The target is a tyrosine-type recombinase/integrase from Streptomyces, possibly a single domain of the full protein. Enzymes of this family cut and rejoin DNA.

Target sequence: MFTLVADLMTGCGMRNGEAAAVNLNNVVADDVYRIAEQVNQTTREYGRLKHRKASEYRDVPLPASGRHTIEQYADTHGTIDGYLLRHPTDPAKTFPYYAIHNQWRRIKKAGEVEIPKGMVIFGFRHFFASNCLTHNIPITDVAEWMGHRSVDITFKVYRHLMPGSIGRAAKVLDVDLAS

The site is mostly helical, with one loop segment, and the binder meets it with two helices.

Starting binder sequence: GLTSAEFQALLDRLQEVSEEFRRAGREYLRSQARGDVSEEESERQGARVLALFYEDNRLNKMAIQQFIAIANQ

Backbone model:
């Protein structure tokens, strides 16, 4: 369960509620996952994405490792209506956020470490963004895959630091159309 | 895997680098908006922020790998 959630957040840029709603039927290509719903933490029901109308979705990259984790999890534990994650003691209920919290307590104990508060949840999506940017994925694509929710300081800083995009554009646009 | 001591050092370093990146990044953006630093100083600030950005990404990857390794025990 933890590996699945970690792979979805670090590799696909999912939010917690979106990862909790992971569905086998939303693997729409070998390398594309369709994020169409999330588990609302208050109501504990499946619902529309935050700041989106019903039926709105976004397609995000699905790394081969993430696809294998999805498939292996589904083969081992089965699905209910395509959903991979469900309440630990009542499969008719949605996946609860306390199940993730319990996994972190287990990992902290097993690793004999103190984990700074907030590092877990924020750090995974942060890694998705920073890793994409360090590999020259266009910032506009990364922002879309993360859901356009906030302009993180990482994005602002990266945009100012990237050298010569105007210069590169000027070189590309310097074509002899009137010889 | 990392030993517990190595893992704790990694997490402490990651927290330190991440906090420094955010602090240095805010300072850099503030300097750019004001336009009150020399070109040399602007380049020095940018180079430092970029170095912190890459280090943060590297340490995060290592931490995530160790979290997954422990989870799969």
């Amino acid at each position: 369960m933890f590996t699945l959630v970690a792979d979805l957040m670090t590799g696909c840029g999912m939010r917690n509620g979106e990862a909790a709603a992971v569905n086998l039927n939303n693997v729409v290509a070998d390398d594309v996952y369709r994020i169409a719903e999330q588990v609302n933490q208050t109501t504990r029901e499946y619902g529309r994405l935050k700041h989106r109308k019903a039926s709105e979705y976004r397609d995000v990259p699905l790394p081969a490792s993430g696809r294998h984790t999805i498939e292996q999890y589904a083969d081992t534990h089965g699905t209910i209506d395509g959903y991979l994650l469900r309440h630990p003691t009542d499969p008719a209920k949605t996946f609860p956020y306390y199940a993730i919290h319990n996994q972190w307590r287990r990992i902290k104990k097993a690793g004999e470490v103190e984990i700074p508060k907030g590092m877990v949840i924020f750090g995974f999506r942060h890694f998705f963004a920073s890793n994409c940017l360090t590999h020259n994925i266009p910032i506009t694509d990364v922002a879309e895959w993360m859901g356009h929710r906030s302009v993180d300081i990482t994005f602002k800083v990266y945009r100012h630091l990237m050298p010569g995009s105007i210069g590169r554009a000027a070189k590309v646009l310097d074509v002899d159309l009137a010889s | 895997g990392l030993t517990s001591a190595e893992f704790q050092a990694l997490l402490d370093r990651l927290q330190e680098v991440s906090e420094e990146f955010r602090r240095a990044g805010r300072e850099y953006l503030r300097s750019q908006a004001r336009g009150d630093v020399s070109e040399e100083e602007s380049e020095r600030q940018g180079a430092r922020v970029l170095a912190l950005f890459y280090e943060d990404n590297r340490l995060n990857k290592m931490a995530i790998q160790q979290f997954i390794a422990i989870a799969n025990q």

Binder helix 1 runs from the target's E112–P116 loop to the helical stretch between I153 and L161. Helix 2 returns across target residues G123–T134 and ends near F2 and I107. All structures and binding outcomes described here come from computation, not experiment.

## Mutant 1: Q15E

Q15E is predicted to boost binding. Like the glutamine, the helix 1 glutamate rests against target P116, so the main change is an added negative charge. Elsewhere, binder F67 gains contact with target M119, while binder Q8 stops packing against target E114. These shifts do not clearly explain the gain. Q15E is carried forward.

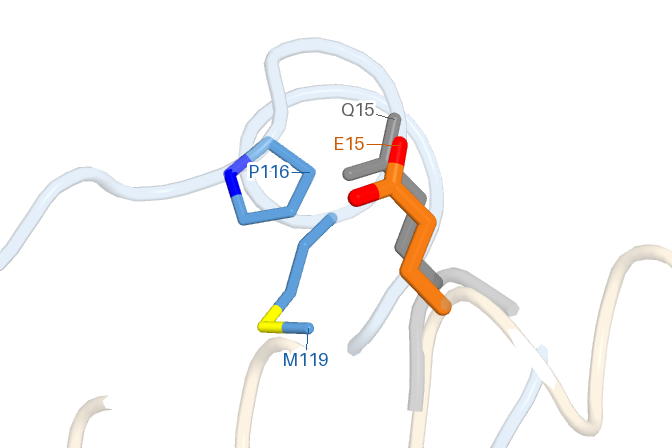
Q15E near target P116 and M119, with the old side chain in gray, the new one in orange and target residues in blue. Throughout, dashed lines are the polar contacts of just the one model drawn; the discussion ignores those that don't recur across predictions.

## Mutant 2: E27R

E27R is predicted to be harmless, leaving binding about level with the best design so far. Neither side chain at this helix 1 position makes lasting contact with the target, which probably explains why a charge reversal matters so little. It is not kept.

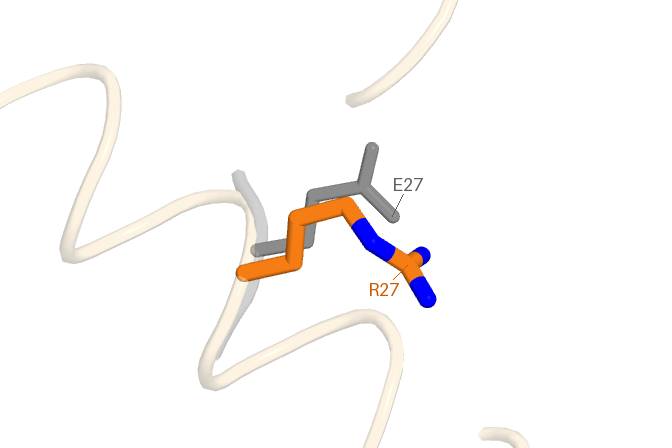
E27R, with no target residue close enough to be drawn.

## Mutant 3: R26Y and I70G

Together, R26Y and I70G are predicted to diminish binding sharply. The tyrosine keeps the arginine's contact with target I153, but glycine gives up the isoleucine's packing against target I107, and binder F67 loses target M119. Glycine removes nonpolar surface and tends to destabilize helices, making I70G the likelier cause, though neither mutation is tested alone. Both are discarded.

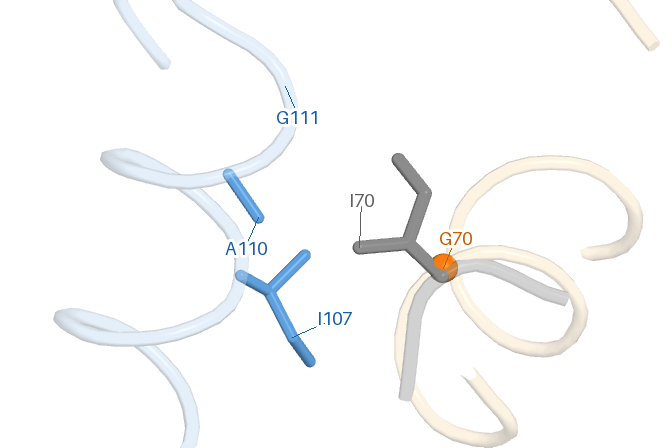
I70G beside target I107, A110 and G111.

## Mutant 4: F53H

F53H is predicted to make little difference. In helix 2, the phenylalanine lies against target S130, L133, T134, T154 and Y158. Histidine retains the packing on S130 and Y158 and forms a hydrogen bond to T134. That bond may offset the lost nonpolar contact in this partly polar patch. F53 stays.

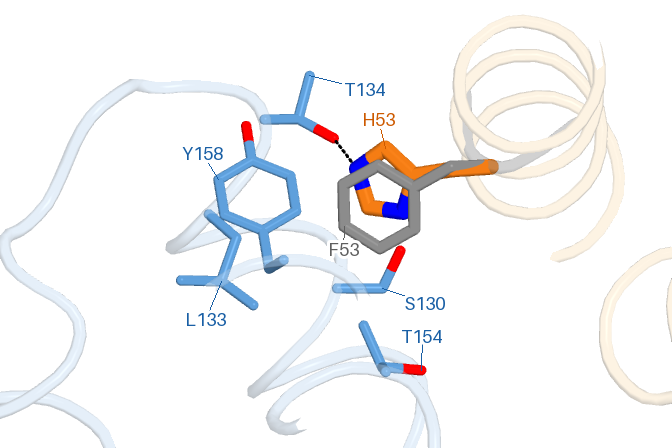
F53H among target S130, L133, T134, T154 and Y158.

## Mutant 5: Q8F

With Q8F, the binder is predicted to bind much more weakly than the best design so far. The helix 1 glutamine touches target V113 and hydrogen-bonds to the backbone of target E114. Phenylalanine instead leans on target E114 and P116, and its ring cannot supply that bond. Packing appears to be a poor substitute for a polar partner here, and Q8 is retained.

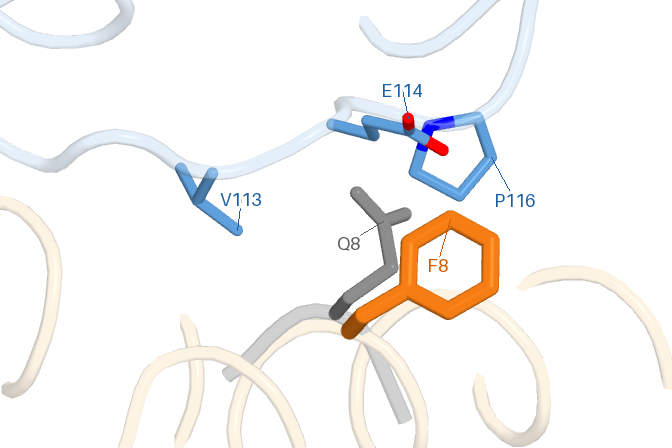
Q8F next to target V113, E114 and P116.

## Mutant 6: Y54K

Y54K is predicted to be harmful. The helix 2 tyrosine sits against target T134, which lysine only grazes, and nearby binder N57 stops packing on target S130. A flexible, charged chain probably covers the threonine less well than a broad ring. The mutation is dropped.

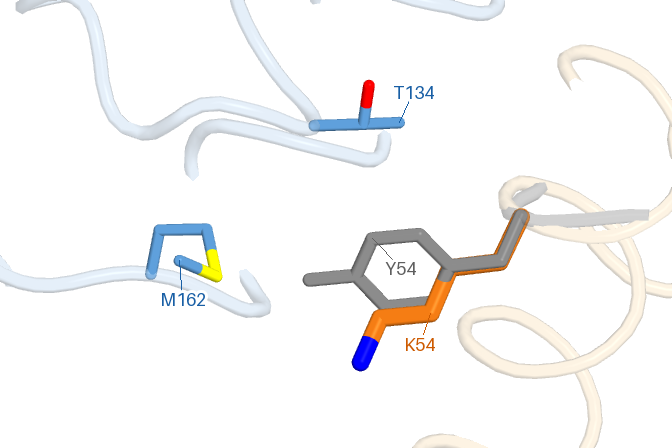
Y54K with target T134 and M162.

## Mutant 7: L11V

The L11V mutant is predicted to bind more weakly. Valine preserves the leucine's contacts with target V113 and M119 and adds target I115, although binder F67 loses M119. The contacts at position 11 do not explain the decline, but valine's shorter, β-branched side chain is generally less suited to a helix. Leucine remains.

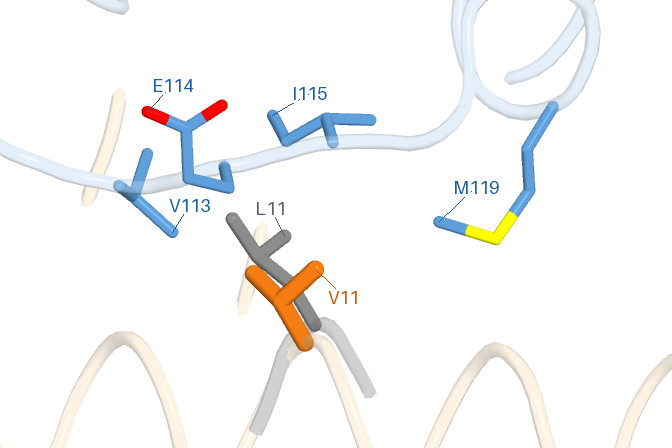
L11V facing target V113, E114, I115 and M119.

## Mutant 8: Q32E

Predicted binding is essentially unchanged by Q32E. The glutamine lies against target H160, and glutamate keeps that contact while adding a hydrogen bond. This bond lies at the end of the site, where competition from water may limit its value. Q32E is not adopted.

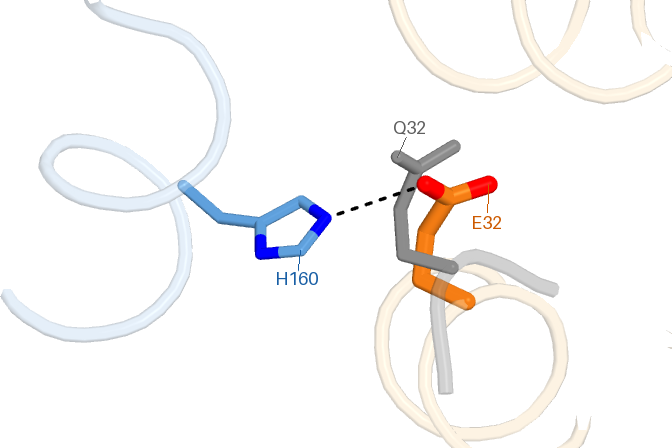
Q32E beside target H160.

## Mutant 9: Q32N and G46L

The pairing of Q32N and G46L is predicted to be harmless but no improvement. The shorter asparagine scarcely reaches target H160. Leucine in helix 2 meets both target H160 and L161, where glycine only brushed L161. Meanwhile, binder Y28 loses L161, so contact may simply be redistributed. Neither mutation is kept.

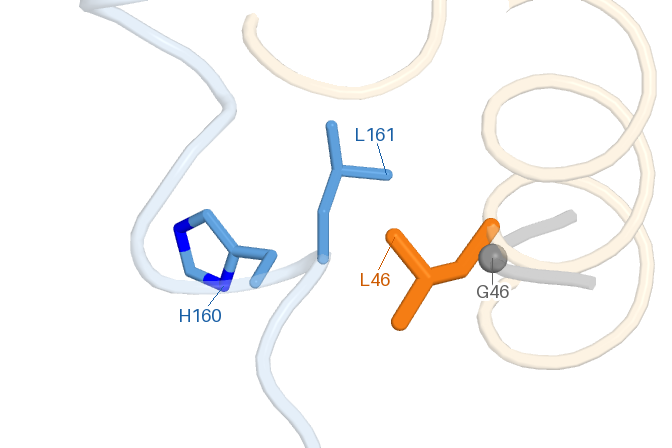
G46L near target H160 and L161.

## Mutant 10: S4P and Y54H

S4P combined with Y54H is predicted to diminish binding. Proline trades the serine's hydrogen bond to the backbone of target G111 for packing on target E112. Histidine still touches target T134, but binder N57 loses a hydrogen bond to target N131. Either mutation could be responsible, although the earlier Y54K result also suggests a preference for tyrosine. Both are set aside.

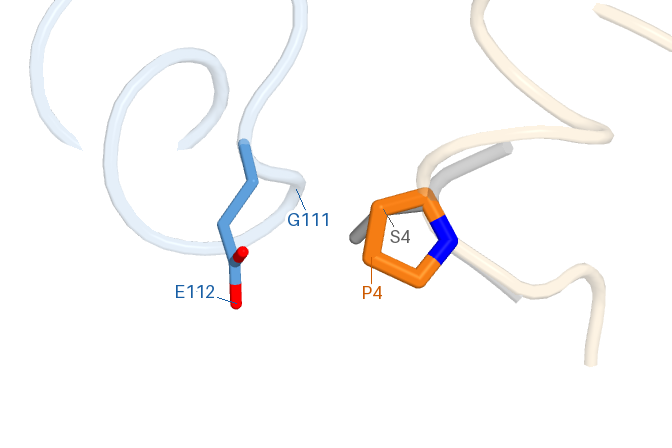
S4P at target G111 and E112.

## Mutant 11: G25A and L50M

A binder carrying G25A and L50M is predicted to bind more weakly. Alanine presses against target I153 and V157, which glycine hardly touched, and methionine preserves the leucine's contact with target L161. The contacts offer no clear explanation. The added methyl could crowd the interface, or methionine's flexibility could be costly. The pair is not retained.

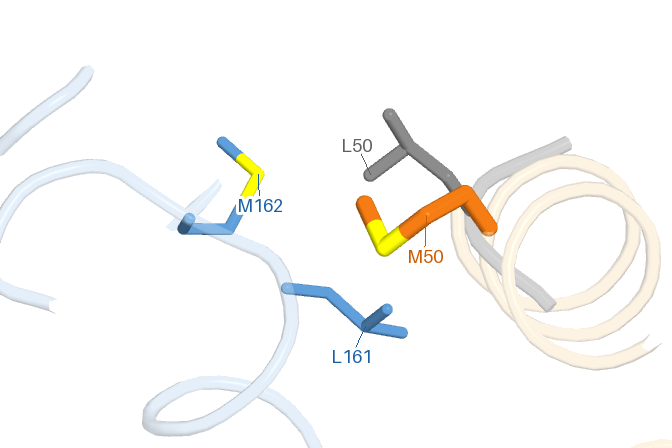
L50M alongside target L161 and M162.

## Mutant 12: Y28R and I68L

Y28R with I68L is predicted to have little net effect. Arginine abandons the tyrosine's contacts with target H160 and L161. At the other end of the site, position 68 shifts from target A6 to target F2 and T3, while binder F67 loses F2. Both positions may be tolerant, or their effects may cancel. The best design so far is unchanged.

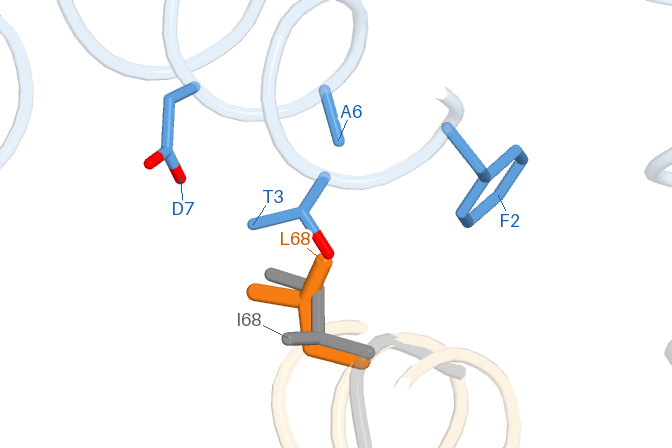
I68L near target F2, T3, A6 and D7.

## Mutant 13: F7Y and F21W

F7Y and F21W are jointly predicted to be harmful. Tyrosine keeps the contact with target V113. Tryptophan holds on to target T154 but exchanges target V157 for H126, and binder V49 also loses V157. The larger ring may disturb this nonpolar cluster, though its effect cannot be separated from that of F7Y. Both phenylalanines stay.

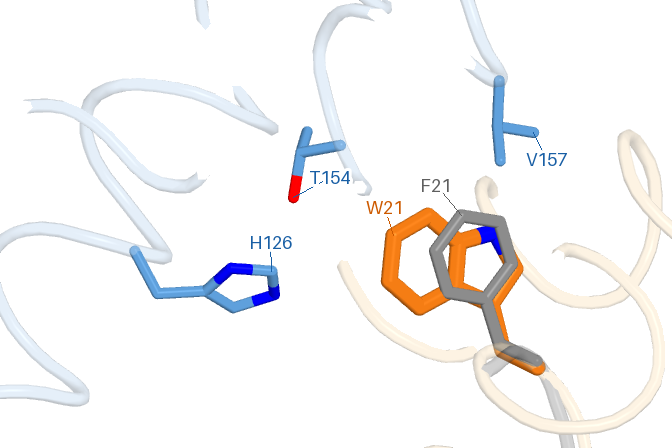
F21W among target H126, T154 and V157.

## Mutant 14: L14Y and N57H

L14Y together with N57H is predicted to be helpful. Tyrosine maintains the leucine's contact with target M119. Histidine, like asparagine, packs against target F127, S130, N131 and T134, and it keeps the hydrogen bond to S130 while losing those to N131 and T134. Binder N60 exchanges packing on target F127 for a hydrogen bond to the backbone of target G123, and binder A63 reaches M119.

The rings may fill the interface better, but neither can be credited individually. Both mutations join Q15E in the best design so far.

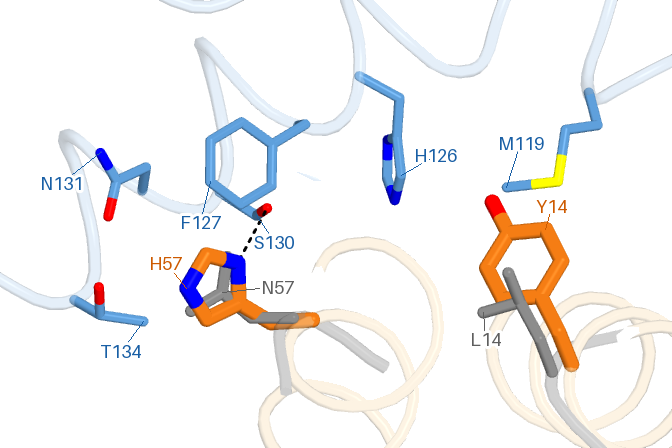
N57H and L14Y with target M119, H126, F127, S130, N131 and T134.

## Mutant 15: D56Q and K61V

Introducing D56Q and K61V is predicted to diminish binding. Glutamine touches target H126 without the aspartate's hydrogen bond, while valine, like lysine, contacts target F127. Binder A71 also loses its backbone hydrogen bond to target R106. The missing bonds or valine's lower helix propensity could account for the result. Neither mutation is carried forward.

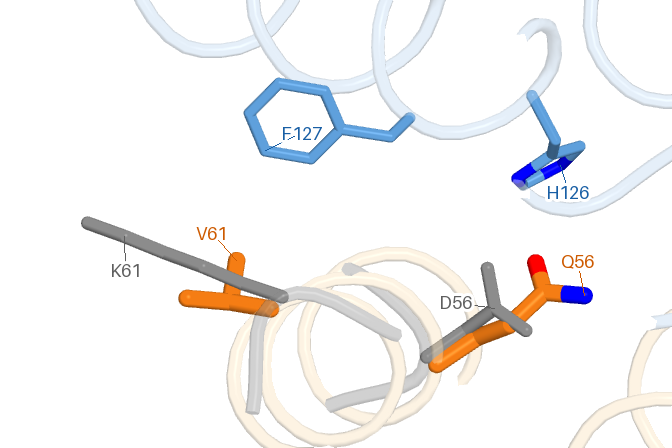
D56Q and K61V beside target H126 and F127.

## Mutant 16: L11F

L11F is predicted to be harmful. In the best design so far, leucine nestles against target V113, I115 and P116, but phenylalanine keeps only I115. Binder A63 and F67 both lose target M119. Since smaller valine also fares worse, this position seems to select for leucine's shape, and L11 is kept.

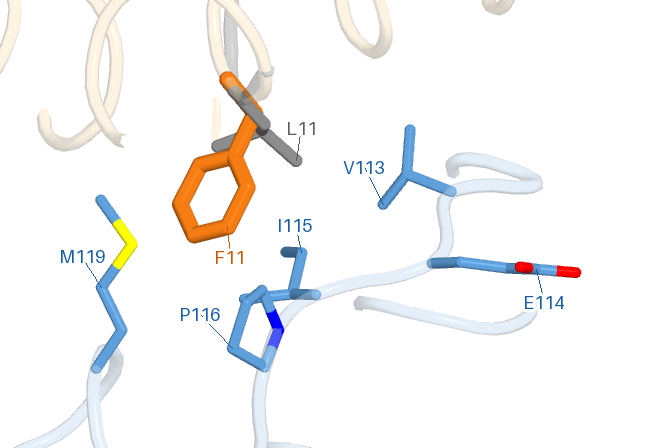
L11F facing target V113, E114, I115, P116 and M119.

## Mutant 17: L50V

L50V is predicted to be harmless, with no clear gain. Valine still reaches target L161, suggesting that a smaller nonpolar side chain suffices at this helix 2 position. Target I153 loses binder R26 and L29 but gains binder F21. The mutation is not adopted.

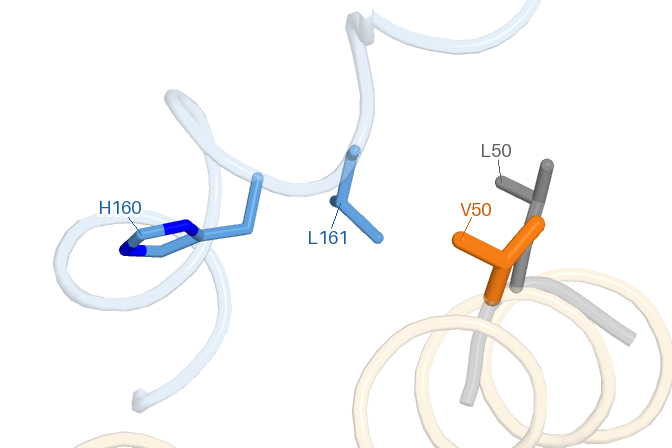
L50V near target H160 and L161.

## Mutant 18: F7K

The F7K mutant is predicted to bind about as tightly as the best design so far. Lysine keeps the contact with target V113, probably through its hydrocarbon stem, and binder S4 gains a hydrogen bond to target E112. An aromatic ring appears unnecessary here, but F7 remains.

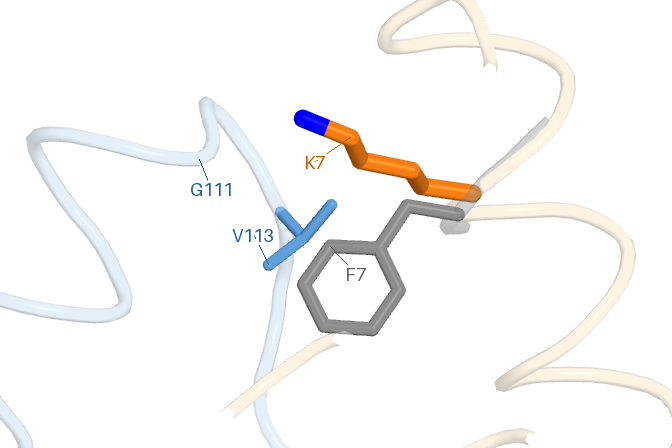
F7K next to target G111 and V113.

## The final design

The best design overall is mutant 14, carrying L14Y, Q15E and N57H. It is predicted to bind much more tightly than the starting binder, and its interface is modelled with confidence.

Final binder sequence: GLTSAEFQALLDRYEEVSEEFRRAGREYLRSQARGDVSEEESERQGARVLALFYEDHRLNKMAIQQFIAIANQ

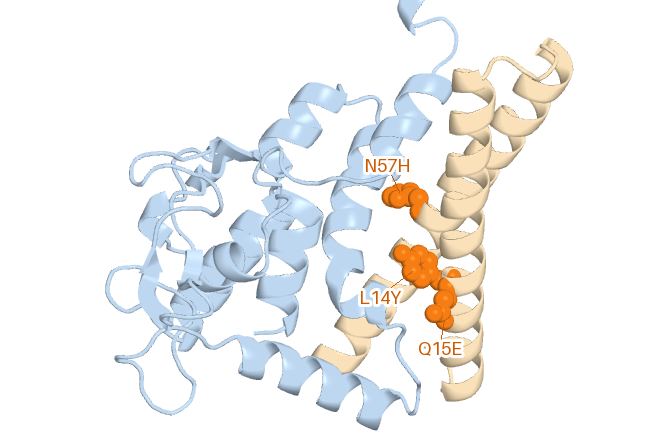
The final complex, with the target in pale blue, the binder in pale orange and side chains that differ from the start as orange spheres.

## What the target favors

At the target's E112–P116 loop, the predictions favor glutamine at binder position 8 to bond with the backbone, leucine at 11 for a close nonpolar fit, and glutamate at 15. Along the target's M119–T134 stretch, they favor Y14 and H57 as a pair, with tyrosine at 54 covering target T134.

Support for keeping the hydrogen bonds of binder S4 and D56, and the packing of F21 and I70, is less direct because each is changed only alongside another mutation. Binder L29, V49, I64 and F67 supply further nonpolar contact but are never varied. Binder positions 7, 27, 32, 50 and 53 each tolerate at least one substitution.

The predictions argue against phenylalanine at 8, valine or phenylalanine at 11, lysine at 54 and, less certainly, glycine at 70. Added contacts or hydrogen bonds alone do not reliably improve predicted binding.